A protein surface that mixes exposed tyrosine and proline rings with small hydroxyl groups and lysines poses a chemical problem: a binder must cover the nonpolar patches while leaving the polar groups with partners or access to water. Here that surface belongs to a winged helix DNA-binding domain-containing protein from Corynebacterium, and its partner is a 78-residue helical minibinder. All structures and binding effects below are computed and would need experimental confirmation.

Target sequence: MENESRPIMDMKQALIGLNPLFHSPNRLAIVSCLASVDTATYQVLKEYLGLSYPSLSKNISTLEEAEIVSVSKNFIGKKPETNLAITRKGRRSFEEYLACLDQIVTGFRAYDDK

Starting binder: SELRRIAKKILELGEEKIDESKLEEILRMDPEDVMDELIEALEEHLSEDEIQFAMSNRREFVRIFAEELEEFKRARSQ

The binder's third helix lies against target Ser52 and Pro54, its fourth reaches from target Tyr53 to the strand residues Lys73, Pro80 and Thr82, and its fifth begins beside target Ser57 and Lys58. Each mutant is built from and compared with the incumbent, the best design so far.

## Mutant 1: I51V

The I51V mutant is predicted to associate with the target more readily than the starting design. Valine, one carbon smaller than isoleucine, still rests against target Tyr53 from helix 4, while binder Arg58 now sits near the like-charged target Lys58. These contacts do not explain the gain. I51V is carried forward in the new incumbent.

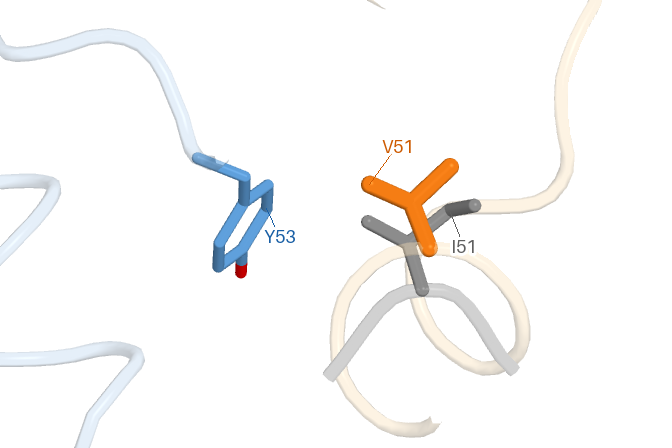
I51V beside target Tyr53, with the old side chain gray, the new one orange and the target blue. These views use one predicted model apiece and draw its polar contacts as dashes; the text follows the consensus of the predictions, so the two can differ.

## Mutant 2: E40A

When E40A is introduced into the incumbent, predicted binding declines. In helix 3, Glu40 hydrogen-bonds to target Ser52 and lies against both it and Pro54, whereas alanine only grazes the proline. Losing that polar contact probably outweighs a new touch between binder Asp49 and target Lys79.

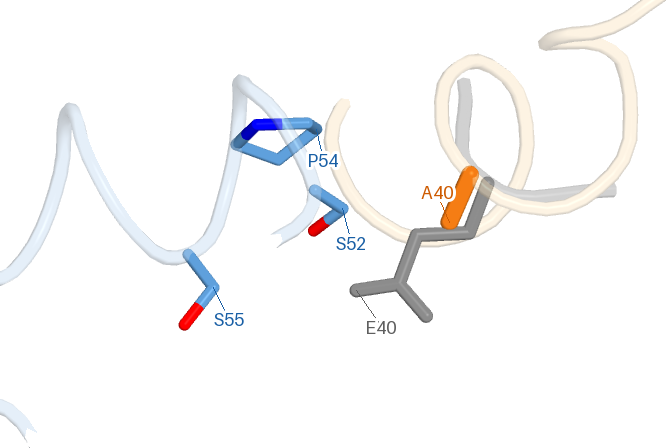
E40A with target Ser52, Pro54 and Ser55.

## Mutant 3: I10V

It seems that I10V is inconsequential for modelled binding. Neither side chain at this helix 1 position keeps contact with the target. Binder Arg58 no longer approaches the charge of target Lys58, with no evident benefit, and the incumbent stays.

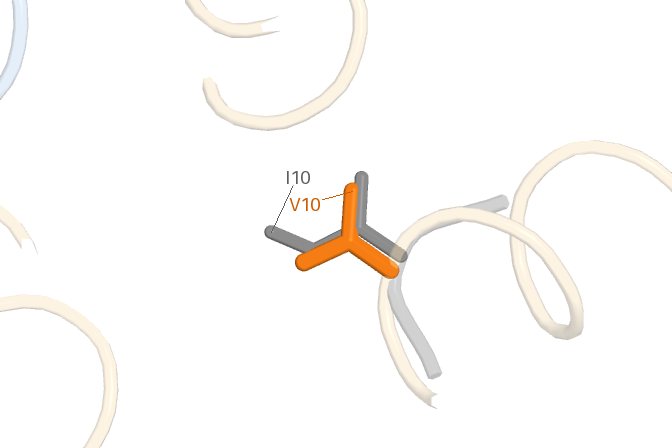
I10V, with no target residue near enough to draw.

## Mutant 4: D36Y

Relative to the incumbent, D36Y makes the predicted interaction far weaker. The short Asp36 of helix 3 sits against target Pro54, but with tyrosine no reliable bound arrangement emerges. The ring may be too bulky for this spot.

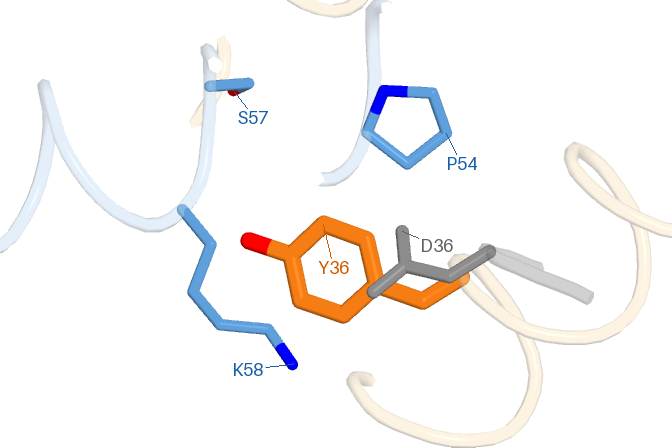
D36Y with target Pro54, Ser57 and Lys58.

## Mutant 5: E48Y

Carrying E48Y, the binder is expected to attach much less firmly. Glu48 in helix 4 lies against target Tyr53 and hydrogen-bonds to it; the mutant cannot be placed with confidence. A carboxylate is a good acceptor for a phenolic hydroxyl, and another aromatic ring is apparently no substitute.

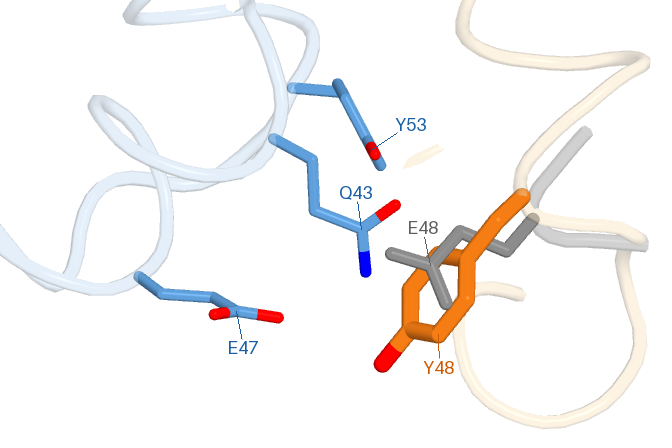
E48Y with target Gln43, Glu47 and Tyr53.

## Mutant 6: E48R

The E48R form is predicted to grip the target less tightly. Arginine gives up the contacts with target Tyr53 for a salt bridge to target Glu47, and binder Arg59 pairs with target Glu65. Together with E48Y, this suggests that glutamate's fit to Tyr53 is worth more than new ion pairs, which often contribute little when exposed to water.

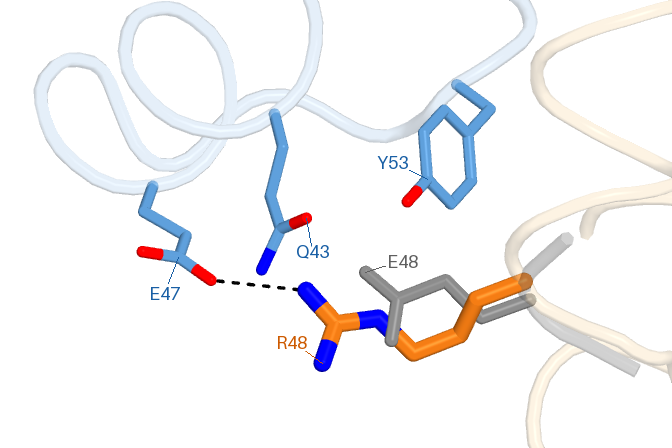
E48R with target Gln43, Glu47 and Tyr53.

## Mutant 7: R58I

The R58I mutant is computed to associate far less readily than the incumbent. Arg58, in helix 5, hydrogen-bonds to the backbone of target Pro54 and lies along Ser57 and Lys58. Isoleucine leaves the complex uncertain, plausibly because its side chain has neither the reach nor the donor groups, even though it removes a charge next to a lysine.

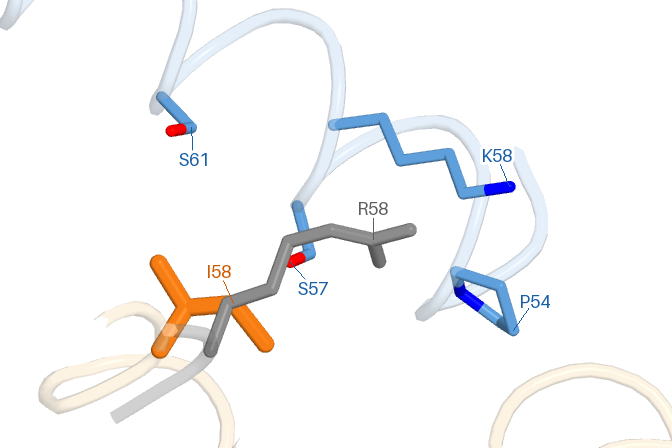
R58I with target Pro54, Ser57, Lys58 and Ser61.

## Mutant 8: I39S

When I39S enters the incumbent, predicted binding falls sharply. Ile39 in helix 3 presses against target Pro54, and serine yields no dependable model of the complex. A small polar side chain probably covers the nonpolar proline ring poorly, and may also destabilize the helix.

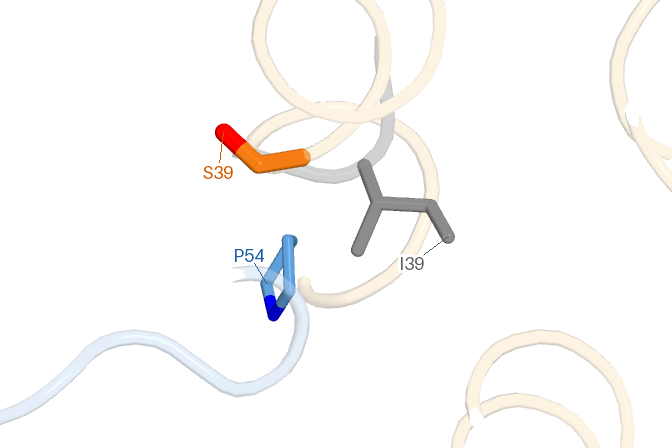
I39S with target Pro54.

## Mutant 9: D36F

D36F appears strongly unfavorable to computed binding. The contact of Asp36 with target Pro54 again gives way to an unresolved interface. Since phenylalanine fares like tyrosine, the hydroxyl is unlikely to be the problem; ring bulk or loss of the negative charge would fit both results.

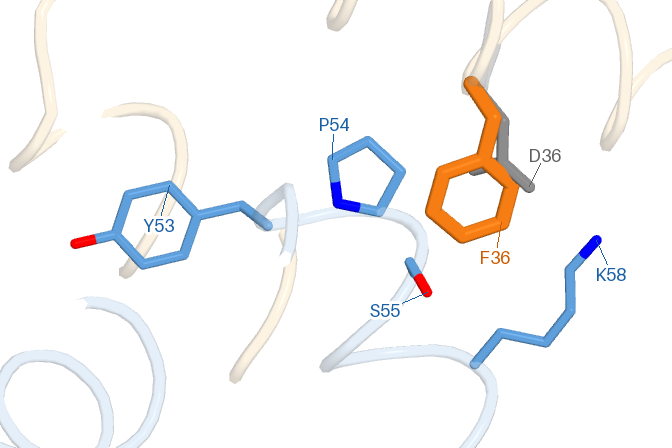
D36F, overlaid on the earlier design's pose, with target Tyr53, Pro54, Ser55 and Lys58.

## Mutant 10: S56R

Compared with the incumbent, S56R makes the modelled interaction much weaker. At the end of helix 4, Ser56 nestles against target Thr82, hydrogen-bonds to it, and forms a backbone hydrogen bond with target Lys73. Arginine gives no trustworthy placement, perhaps because a long cation suits neither the close fit nor the nearby lysine.

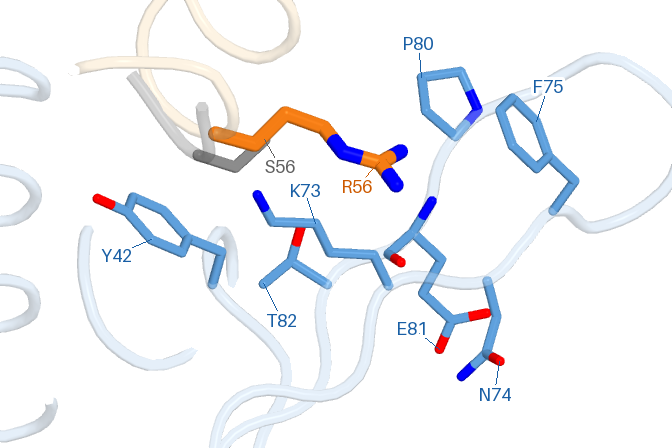
S56R with target Tyr42, Lys73, Pro80 and Thr82.

## Mutant 11: E43H/D49E/Q52D/S56E

Carrying E43H/D49E/Q52D/S56E, the binder is predicted to attach far less firmly. In the incumbent, Glu43 brushes target Lys46, Asp49 pairs with target Lys79, Gln52 lies on target Tyr42 and Tyr53, and Ser56 bonds to the target's strands. The mutant's contacts are uncertain. Enlarging Ser56 is one suspect, but the replacements cannot be separated.

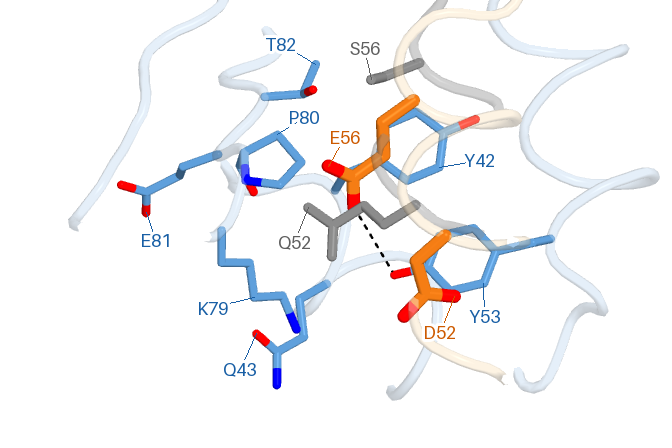
S56E and Q52D with target Tyr42, Tyr53, Lys79 and Thr82.

## Mutant 12: E40Q/E48S/M55W/S56R

The E40Q/E48S/M55W/S56R form has a much looser predicted grip. No convincing complex remains after altering the binder's partners for target Ser52, Tyr53 and Thr82, along with Met55, which spans target Tyr53, Pro54 and Ser57 from helix 4. S56R is very damaging alone, so this says little about the tryptophan.

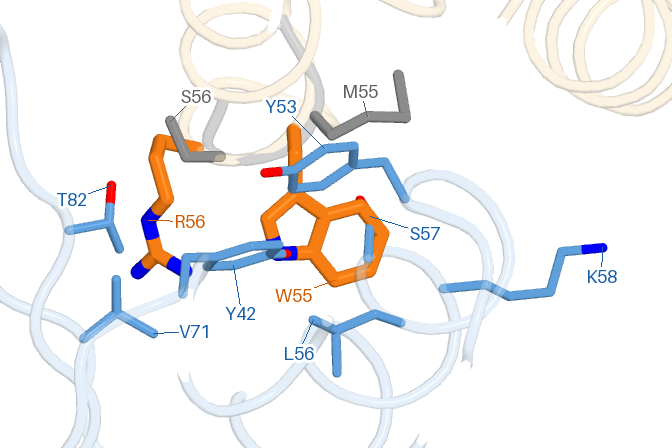
M55W and S56R, overlaid on the earlier design's pose, with target Tyr42, Tyr53, Ser57 and Thr82.

## Mutant 13: D36Y/I39M/F53Y/R58L

The D36Y/I39M/F53Y/R58L mutant is expected to associate far less readily. Binder Asp36, Ile39 and Arg58 all meet target Pro54 in the incumbent, while Phe53 covers target Pro80. The mutant has no well-defined binding mode. D36Y could suffice to explain this, and leucine also lacks arginine's hydrogen-bonding side chain.

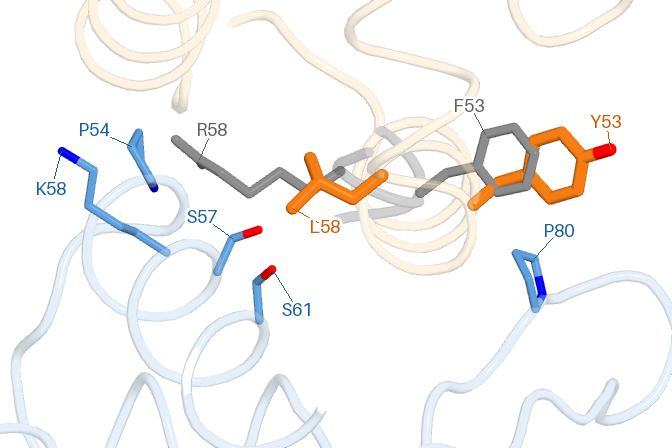
R58L and F53Y with target Pro54, Ser57, Lys58 and Pro80.

## Mutant 14: E43K

With E43K introduced, modelled binding declines. Glu43 in helix 3 only skims target Lys46, and lysine keeps no contact at all. The hydrogen bonds from binder Glu48 to target Tyr53 and from binder Arg58 to the target Pro54 backbone also disappear. Repulsion from Lys46 may unsettle the wider interface.

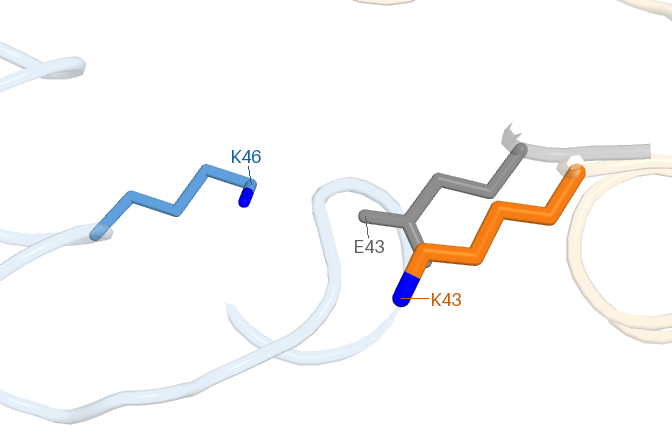
E43K with target Lys46.

## Mutant 15: D36A/E43D/Q52E/S56P

It seems that D36A/E43D/Q52E/S56P is highly unfavorable to predicted binding. The original residues touch target Pro54, Lys46, the tyrosines and the strands, but their successors cannot be located reliably. Proline removes the hydroxyl of binder Ser56 and constrains the backbone, a plausible cause that this combination does not isolate.

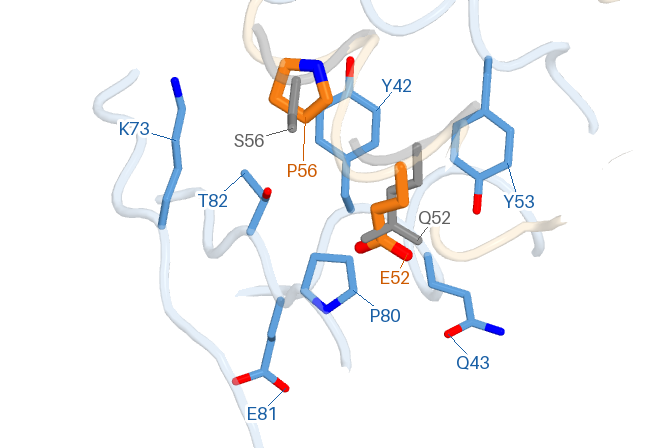
Q52E and S56P with target Tyr42, Tyr53, Lys73 and Thr82.

## Mutant 16: E40D/Q52H/M55F/R58K

Relative to the incumbent, E40D/Q52H/M55F/R58K makes the computed interaction far weaker. No credible interface is found. Aspartate and lysine preserve charge but may miss the hydrogen bonds to target Ser52 and Pro54, while rigid rings replace flexible chains beside target Tyr53. Any of these could contribute.

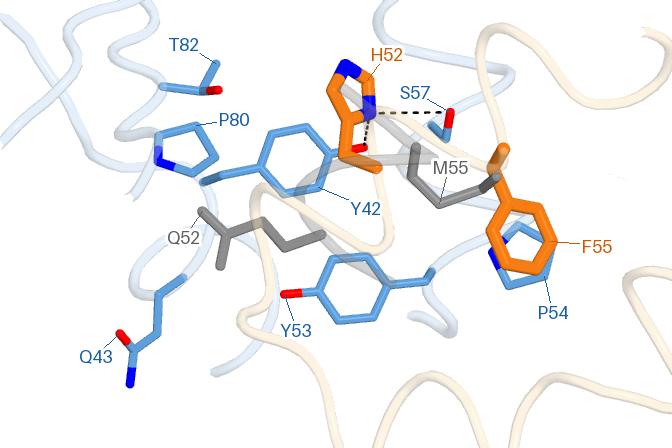
Q52H and M55F with target Tyr42, Tyr53, Pro54 and Ser57.

## Mutant 17: K22R/Q52I/N57R/R59K

Carrying K22R/Q52I/N57R/R59K, the binder is predicted to attach much more firmly. Ile52 meets target Tyr42 and Tyr53 as glutamine does, but offers their rings a wholly nonpolar side chain. In the loop, Arg57 leans on target Lys73 in place of asparagine's hydrogen bond. Binder positions 22 and 59 have no lasting target contact before or after. Better hydrophobic packing is a reasonable inference, though no single replacement can be credited. All four are carried into the new incumbent.

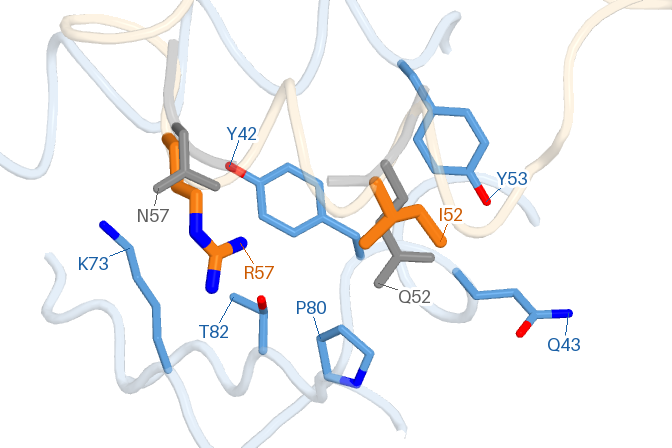
Q52I and N57R with target Tyr42, Tyr53 and Lys73.

## Mutant 18: E43D/F53K/M55I/R57D

The E43D/F53K/M55I/R57D form is modelled to grip less tightly than the new incumbent. Asp43 loses the salt bridge that Glu43 now makes with target Lys46, and Lys53 abandons target Pro80. Ile55 trades target Pro54 for Tyr42, which binder Ile52 and Ser56 cease to touch. Asp57 gains a salt bridge to target Lys73, but binder Ser56 loses its backbone hydrogen bond there. The losses apparently outweigh the gains, and the incumbent stays.

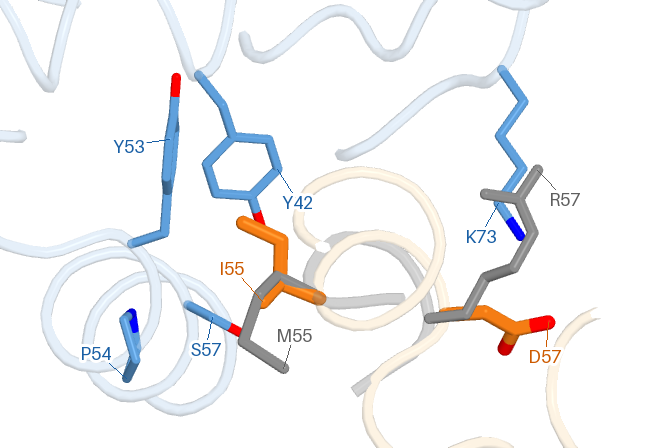
M55I and R57D with target Tyr42, Tyr53, Pro54, Ser57 and Lys73.

## What the target wants

The best design overall is mutant 17, which carries K22R/I51V/Q52I/N57R/R59K relative to the start. It is predicted to bind far better than the starting design, through a confidently modelled interface.

Final binder: SELRRIAKKILELGEEKIDESRLEEILRMDPEDVMDELIEALEEHLSEDEVIFAMSRRKEFVRIFAEELEEFKRARSQ

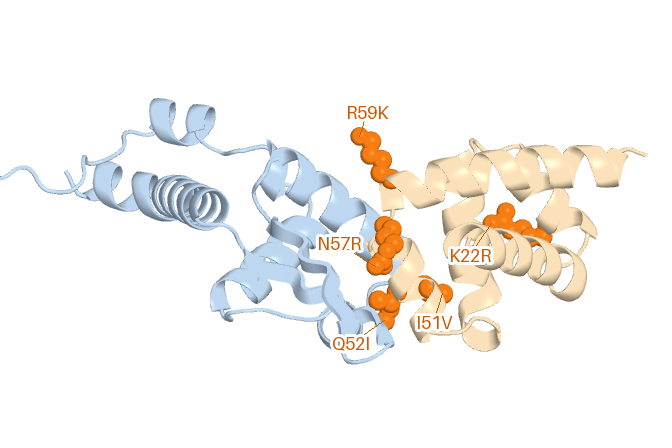
The final complex, with the target pale blue, the binder pale orange and the side chains of K22R/I51V/Q52I/N57R/R59K as orange spheres.

The predictions favor nonpolar cover for the target's rings: binder Ile39 on Pro54, Val51 and Met55 on Tyr53, Ile52 across Tyr42 and Tyr53, and Phe53 on Pro80. The evidence for binder positions 52, 53 and 55, as for Arg57, comes only from combined replacements.

Around this patch, they favor polar side chains of particular length and shape. Binder Glu40 and Glu48 hydrogen-bond to target Ser52 and Tyr53, the small Ser56 fits against target Lys73 and Thr82, and Arg58 reaches target Ser57 and the Pro54 backbone. Acidic binder residues Asp33, Glu43 and Asp49 complement target Lys58, Lys46 and Lys79, respectively.

In the binder, the predictions disfavor aromatic rings at 36 or 48, serine at 39, alanine at 40, isoleucine at 58, and positive charge at 43, 48 or 56. They favor keeping the existing packing and hydrogen bonds over trading them for a new salt bridge.